Biochemist: The target is a polyketide cyclase from Pseudomonadota.

Target sequence: MVAGTDIAQAQASLNLVGDMLTGLSKHATGSVEAMELEKYWHEKCSWYGPSGIGTARGIQGFRNWHQIPFLNALPNRRTKEGMGYLFADKNYVGFTAWPGMEMTVSGSGWLGIAPSNKEITMRSLDFWRCEDGKIRENWVLVDLLHVYDQLGVDVLGRMREMNKARYRQFDR

Starting binder: SSFFFSDNSLYNRQLLDRAIDAMEDRAELFDGSGDREERRRVFRRAFQKLFDQFGDDDDLLYLIFFNFFDFS

This is the structural model for those sequences.
């Protein structure tokens, strides 16, 4: 692809992710089968989720390991009005989902948090790589400490119950 | 407070690079694709936006790193 189309590529990437975000939000309370993931997501996509979920691969992996558990655990999802910064550079899209979404903790439990019927805000940084007009990779960084704080969860006790803390090599 | 916005830009850049390195450890096409610098620019831009808006709280960096490191 010639470099003279970089602006057009960035706009296409932005449109793809923007359309996907809009489309998914209309089905936030619907069944996973009603969502048209194949419209936006590459069949060989990779989704890099927050701690405790890990990586999901392919459309079916995305449904089974992220979408279904998330929708079941956290119903009534809606975008919280506020500041979000969505941008693209060629085939990459970034989004500061801050303050993100509101939702109810009332389903089947999520990441070891029992349902409490509390309303929370969940904020995140999201990144996508687009390939062949579809989303090929997605990085999702959820602000989990902010979630725990809203629920009154003992963060130190919670960290001791999660996997061992391992810092990535800051200096290799 | 706002000290991190103006006087600690090098420190913030070093922390951003470490966060970005952690994200790239997860990437399927980590290198060799020719997309690396573009990917890093996007990651850096998103983090920089947050630091500009909320960066007077060191806990933001720990919260972000928490997503890539397990605690016990």
């Amino acid at each position: 692809m010639v470099a003279g189309t970089d602006i057009a590529q960035a706009q296409a990437s932005l449109n793809l992710v923007g359309d996907m975000l809009t489309g998914l939000s209309k089905h936030a309370t619907g069944s996973v089968e009603a969502m048209e993931l194949e419209k936006y997501w590459h069949e060989k996509c990779s989704w890099y989720g927050p701690s405790g979920i890990g990586t999901a691969r392919g459309i079916q992996g995305f449904r089974n390991w992220h979408q279904i558990p998330f929708l079941n655990a956290l119903p009534n999802r809606r975008t919280k009005e506020g500041m979000g910064y969505l941008f693209a550079d060629k085939n990459y899209v970034g989004f500061t989902a801050w303050p993100g979404m509101e939702m109810t903790v009332s389903g089947s439990g999520w990441l070891g948090i029992a349902p409490s019927n509390k309303e929370i805000t969940m904020r995140s940084l999201d990144f996508w790589r687009c390939e062949d007009g579809k989303i090929r990779e997605n990085w999702v960084l959820v602000d989990l400490l902010h979630v725990y704080d809203q629920l009154g969860v003992d963060v130190l006790g919670r960290m001791r119950e999660m996997n061992k803390a391992r810092y990535r090599q800051f200096d290799r | 407070s706002s000290f991190f916005f103006s006087d600690n830009s090098l420190y913030n850049r070093q922390l951003l690079d470490r966060a970005i390195d952690a994200m790239e450890d997860r990437a399927e096409l980590f290198d060799g694709s020719g997309d690396r610098e573009e990917r890093r620019r996007v990651f850096r831009r998103a983090f920089q936006k947050l630091f500009d808006q909320f960066g007077d709280d060191d806990d933001l960096l720990y919260l972000i790193f928490f997503n890539f490191f397990d605690f016990s």

All structures and binding effects here are computed, not measured, and may be mistaken.

The first round edits the binder with F43I and R45Y in helix 2 and N67I in helix 3. What happens?

Structural biologist: F43 rests on target F127 and W139, R45 on Y85 and F87, and N67 hydrogen-bonds to the V142 backbone. The variant is expected to be a weaker binder, so the start remains the current lead. Its placement is too uncertain to interpret, though isoleucine cannot make asparagine's side-chain hydrogen bond.

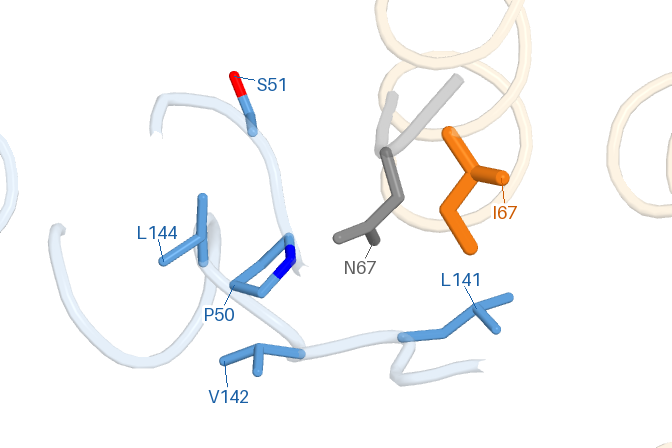
N67I, old side chain gray and new orange, with target P50, S51, L141, V142 and L144 in blue. In every panel, a dashed line is a polar contact in that particular model; only those that persist from model to model count as bonds in the text.

Biochemist: What about F30N in helix 1 with A46G in helix 2?

Structural biologist: F30 has no lasting contact, while A46 meets target F87 and F127. This pair is expected to give a stronger binder and becomes the current lead. N30 stays free and G46 only grazes the target, but binder R26 gains a backbone hydrogen bond with target Y48. The helices may settle better, though neither edit is tested alone.

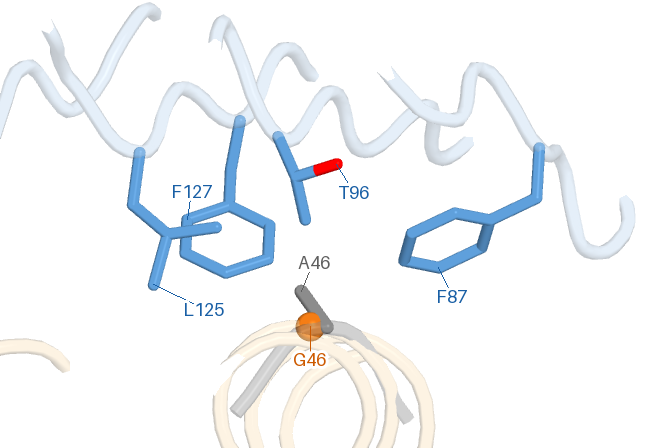
A46G beside target F87, T96, L125 and F127.

Biochemist: And L29W, in helix 1?

Structural biologist: L29 makes no steady contact. Predicted binding is about the same, so leucine stays. W29 reaches target R129, apparently adding little.

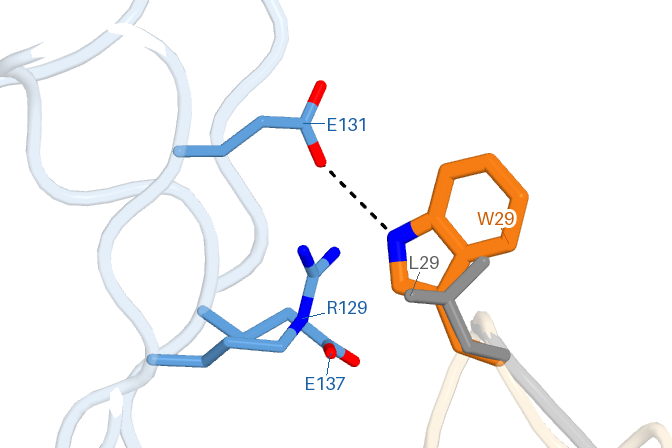
L29W near target R129, E131 and E137.

Biochemist: How do L29P, G46A and F47M fare?

Structural biologist: L29 is free, G46 skims the target's strands, and neighboring F47 lies on target L125 and L141. A weaker binder is expected, and the edits are dropped. A46 regains target F87 and F127, but M47 loses L141. Lost aromatic packing, proline straining helix 1 or the restored methyl could each contribute.

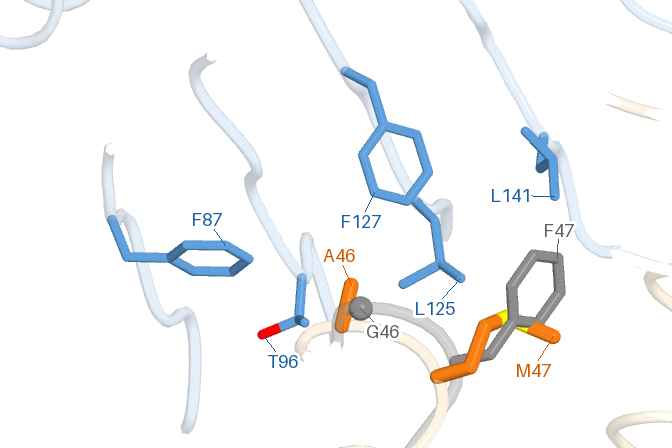
G46A and F47M with target F87, L125, F127 and L141.

Biochemist: What of E28D in helix 1 and L50T in helix 2?

Structural biologist: E28 forms salt bridges with target R129 and R136, and L50 covers T96, W98 and L125. Expected binding hardly moves, and neither is kept. D28 trades target R129 for R57, while T50 retains only W98. New contacts elsewhere may compensate.

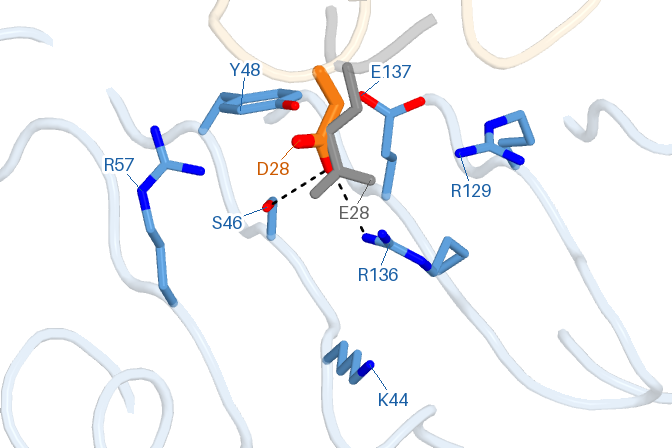
E28D among target S46, R57, R129, R136 and E137.

Biochemist: Does A27Y, in helix 1, change things?

Structural biologist: A27 brushes target Y48, E137 and W139. The variant is expected to bind similarly, so alanine remains. Y27 lies against Y48 and W139, but binder R26 loses Y48, suggesting one contact merely replaces another.

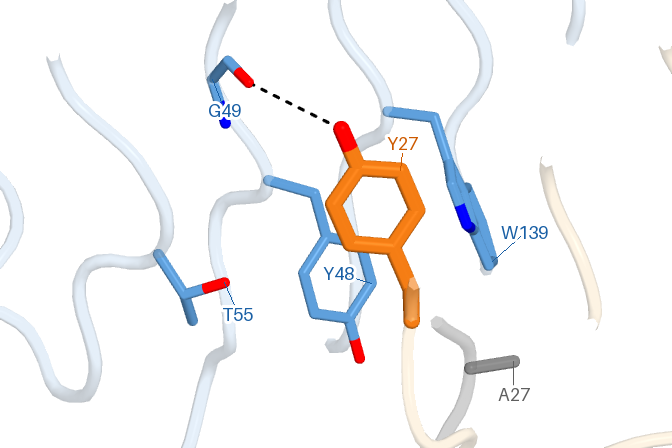
A27Y with target Y48, T55 and W139, the old binder overlaid on the new pose.

Biochemist: Next comes L50N, with L63K and F66L in helix 3.

Structural biologist: L50 covers target T96, W98 and L125; L63 meets L141 and D143; F66 lies against L144, Y148, M159 and M162. This is expected to be a weaker binder and is set aside. N50 loses T96, K63 gives up L141 while forming a salt bridge with D143, and L66 loses Y148 and M162. Polar groups on a greasy surface may be the cost.

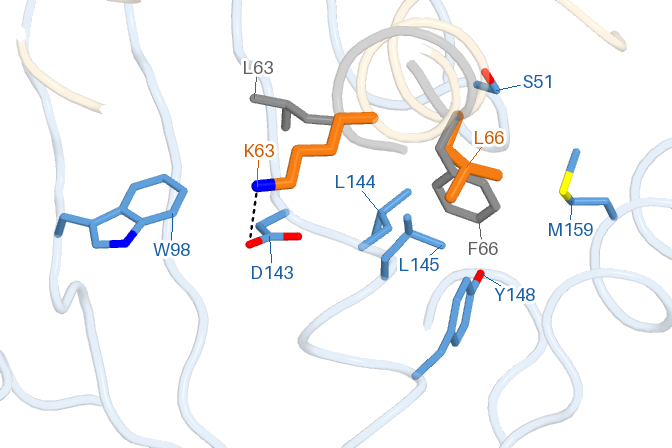
F66L and L63K with target D143, L144, L145, Y148 and M159.

Biochemist: What does V42F do in helix 2?

Structural biologist: V42 sits on target F87, D89, Y92 and F127. With this edit alone, the design is expected to be a stronger binder, and it becomes the current lead. F42 keeps those partners and adds A88, V93 and G94. The ring probably fills space over the strands that valine leaves empty.

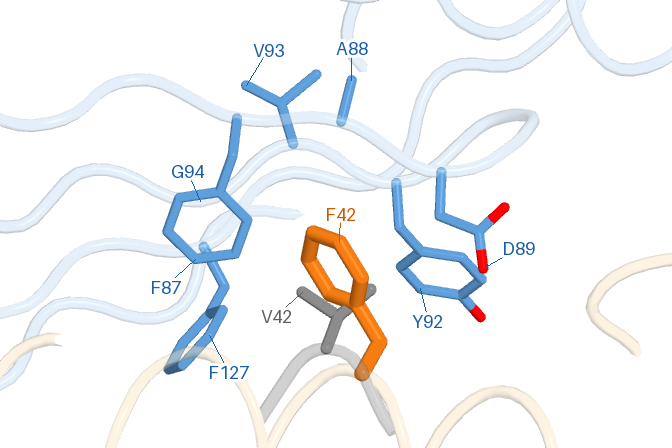
V42F against target F87, A88, Y92, V93, G94 and F127.

Biochemist: And F66M?

Structural biologist: F66 now touches target L145, V155 and M159. No real change in binding is predicted, so phenylalanine stays. M66 moves to L144 and Y148, plausibly exchanging comparable hydrophobic contacts.

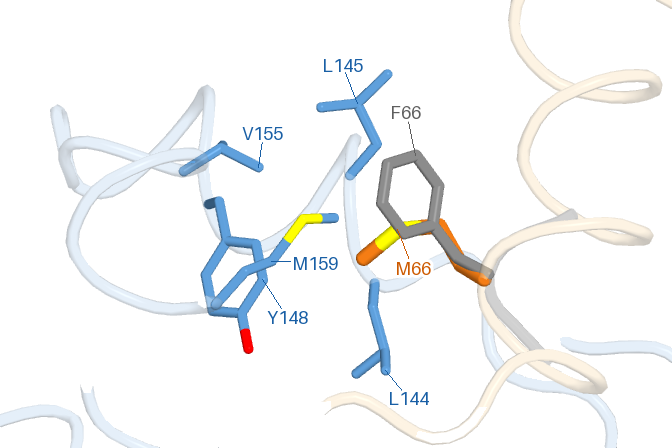
F66M near target L144, L145, Y148, V155 and M159.

Biochemist: Suppose F66M comes with L63F and the loop edit G32H?

Structural biologist: G32 has no regular partner, L63 meets target W98, L141 and D143, and F66 sits as before. An equally strong binder is expected, roughly, and the current lead holds. H32 stays free, M66 keeps L145 and M159, and F63 gains L125 and V142 but loses W98. Binder R39 also loses its hydrogen bond to target Y92, so gains and losses may cancel.

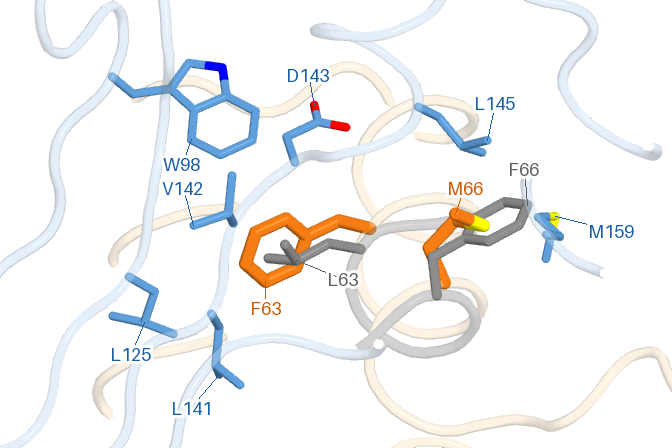
F66M and L63F with target W98, L125, L141, L145 and M159.

Biochemist: What about a charge, F66D?

Structural biologist: That removes the ring from target L145, V155 and M159. Predicted binding stays level, and the edit is not retained. D66 hydrogen-bonds to the backbone of target L144 and L145, perhaps offsetting lost packing and repulsion from nearby D143.

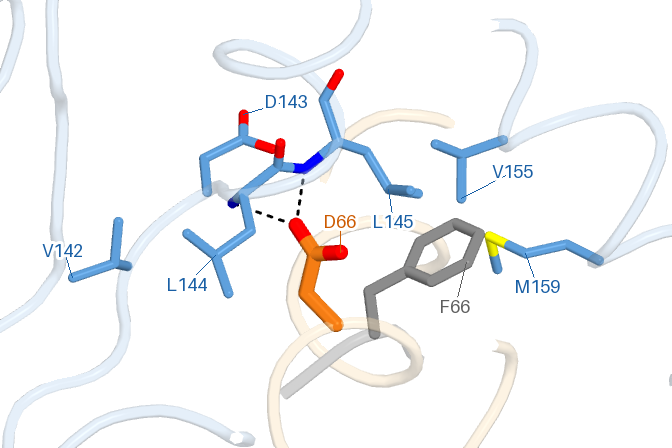
F66D beside target D143, L144, L145, V155 and M159.

Biochemist: How does A27L go with Y62G in helix 3?

Structural biologist: A27 rests on target W139, and Y62 on L145. Together they are expected to make a weaker binder, so both are discarded. L27 still meets W139, whereas G62 scarcely reaches D143 and L145. Glycine may cost packing and helix stability, though leucine could share the blame.

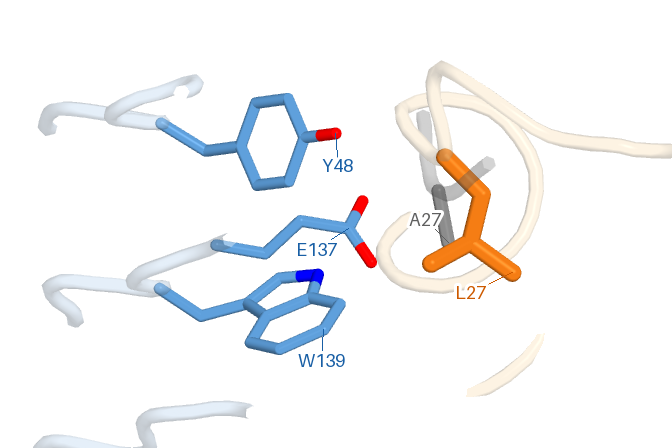
A27L with target Y48, E137 and W139.

Biochemist: And L63K and F66M with F71D, in the binder's tail?

Structural biologist: L63 touches target W98, L141 and D143, and both phenylalanines reach M159. Binding is expected to be much the same, leaving the current lead in place. K63 pairs with D143, M66 only brushes S51, and D71 has no steady partner. A new salt bridge from binder D57 to target R123 may help compensate.

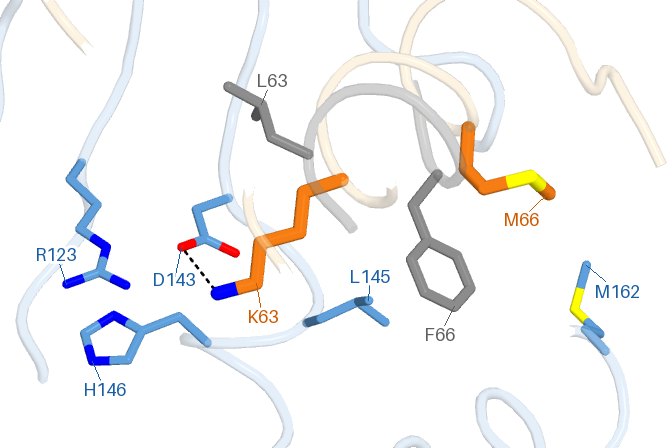
L63K and F66M with target R123, D143 and L145, the old binder overlaid on the new pose.

Biochemist: What follows from R26Q in helix 1 plus F42I?

Structural biologist: R26 lies on target Y48 and hydrogen-bonds to G49 and T55, while F42 spans the patch around F87 and Y92. The expectation is a weaker binder, so neither carries forward. Q26 keeps Y48 but loses G49 and T55, and I42 loses D89 and G94. Both replacements may lack the necessary reach.

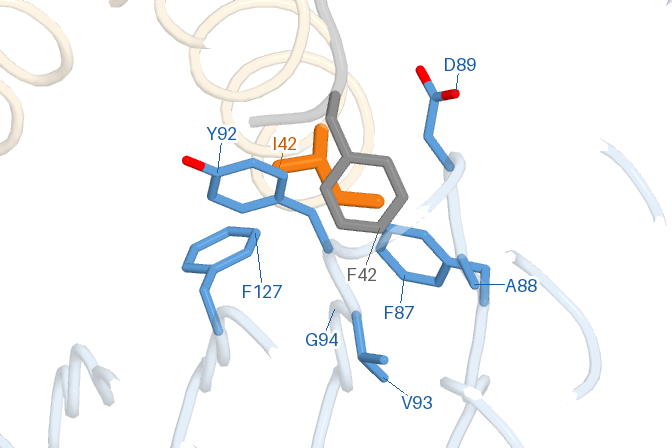
F42I against target F87, D89, Y92, G94 and F127.

Biochemist: Then A27W, R45Y and Y62F?

Structural biologist: The old residues touch target W139, F87 and L145, respectively. This variant is expected to be a weaker binder and is dropped. Y45 and F62 keep their partners, but W27 merely grazes Y48, the binder shifts, and its M23 and R26 lose hydrogen bonds. Tryptophan may be too bulky here, although it is not tested alone.

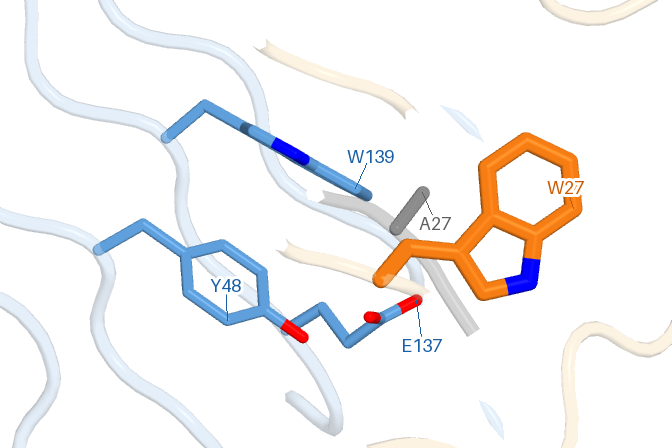
A27W near target Y48, E137 and W139.

Biochemist: What about G32H and L63F with R39M in helix 2?

Structural biologist: G32 is free, L63 meets target W98, L141 and D143, and R39 hydrogen-bonds to Y92. A stronger binder is expected, making this the current lead. H32 touches target R129 and hydrogen-bonds to E137, M39 bridges Y92 and W139, and F63 adds L125 and V142 while keeping W98. Methionine plausibly suits those aromatic neighbors. Still, the earlier round with G32H and L63F includes F66M, so R39M's share is not isolated.

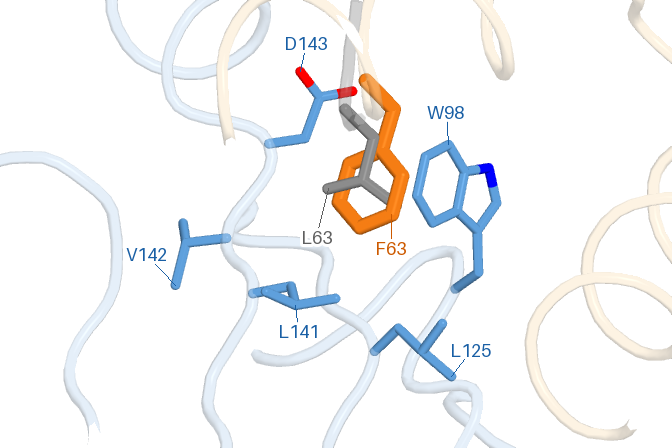
L63F among target W98, L125, L141, V142 and D143.

Biochemist: And E38D, in helix 2?

Structural biologist: E38 forms a salt bridge with target K90 and leans on Y92. Predicted binding is essentially unchanged, so glutamate stays. D38 keeps the bridge but loses Y92, suggesting the extra length matters little.

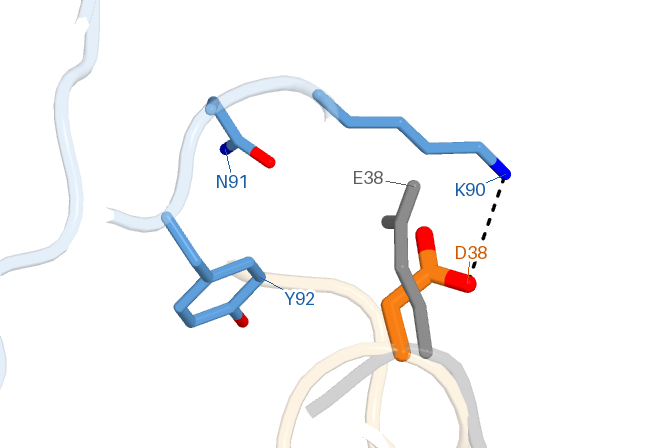
E38D beside target K90, N91 and Y92.

Biochemist: Which design comes out best overall?

Structural biologist: The one carrying F30N, G32H, R39M, V42F, A46G and L63F. It is expected to be a far stronger binder than the start, and its interface is modelled with confidence.

Final binder: SSFFFSDNSLYNRQLLDRAIDAMEDRAELNDHSGDREEMRRFFRRGFQKLFDQFGDDDDLLYFIFFNFFDFS

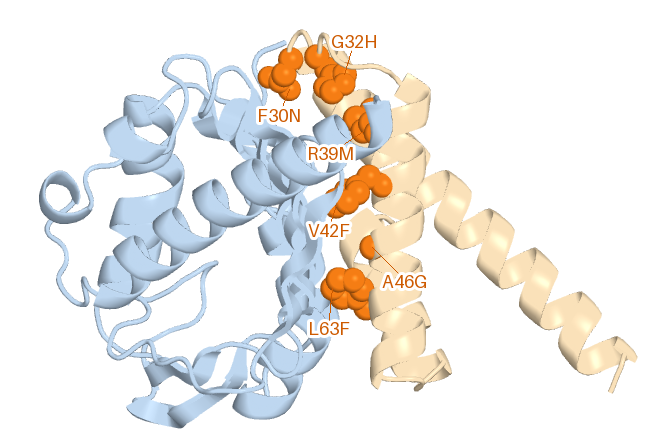
The final complex, target pale blue and binder pale orange, with side chains that differ from the start as orange spheres.

Biochemist: So what does this target want from a binder?

Structural biologist: The predictions favor hydrophobic coverage of its strands. The clearest case is phenylalanine at binder position 42, over target F87, Y92 and F127. Binder M23, M39 and F43 gather around target W139, while F47, L50 and F63 cover the patch formed by target W98, L125 and L141. Glycine fits at 46, though that evidence comes from combined edits.

Polar contacts complete the modelled interface: binder R26 with target T55, H32 with E137, an acid at 38 with K90, and N67 with the V142 backbone. Binder position 66 is tolerant, accepting even aspartate.

The predictions lean against combinations that shrink binder R26, F42, F47 or Y62, put proline in helix 1, or place tryptophan at 27. They favor added bulk where it extends packing, but not where it simply displaces a neighbor's contacts.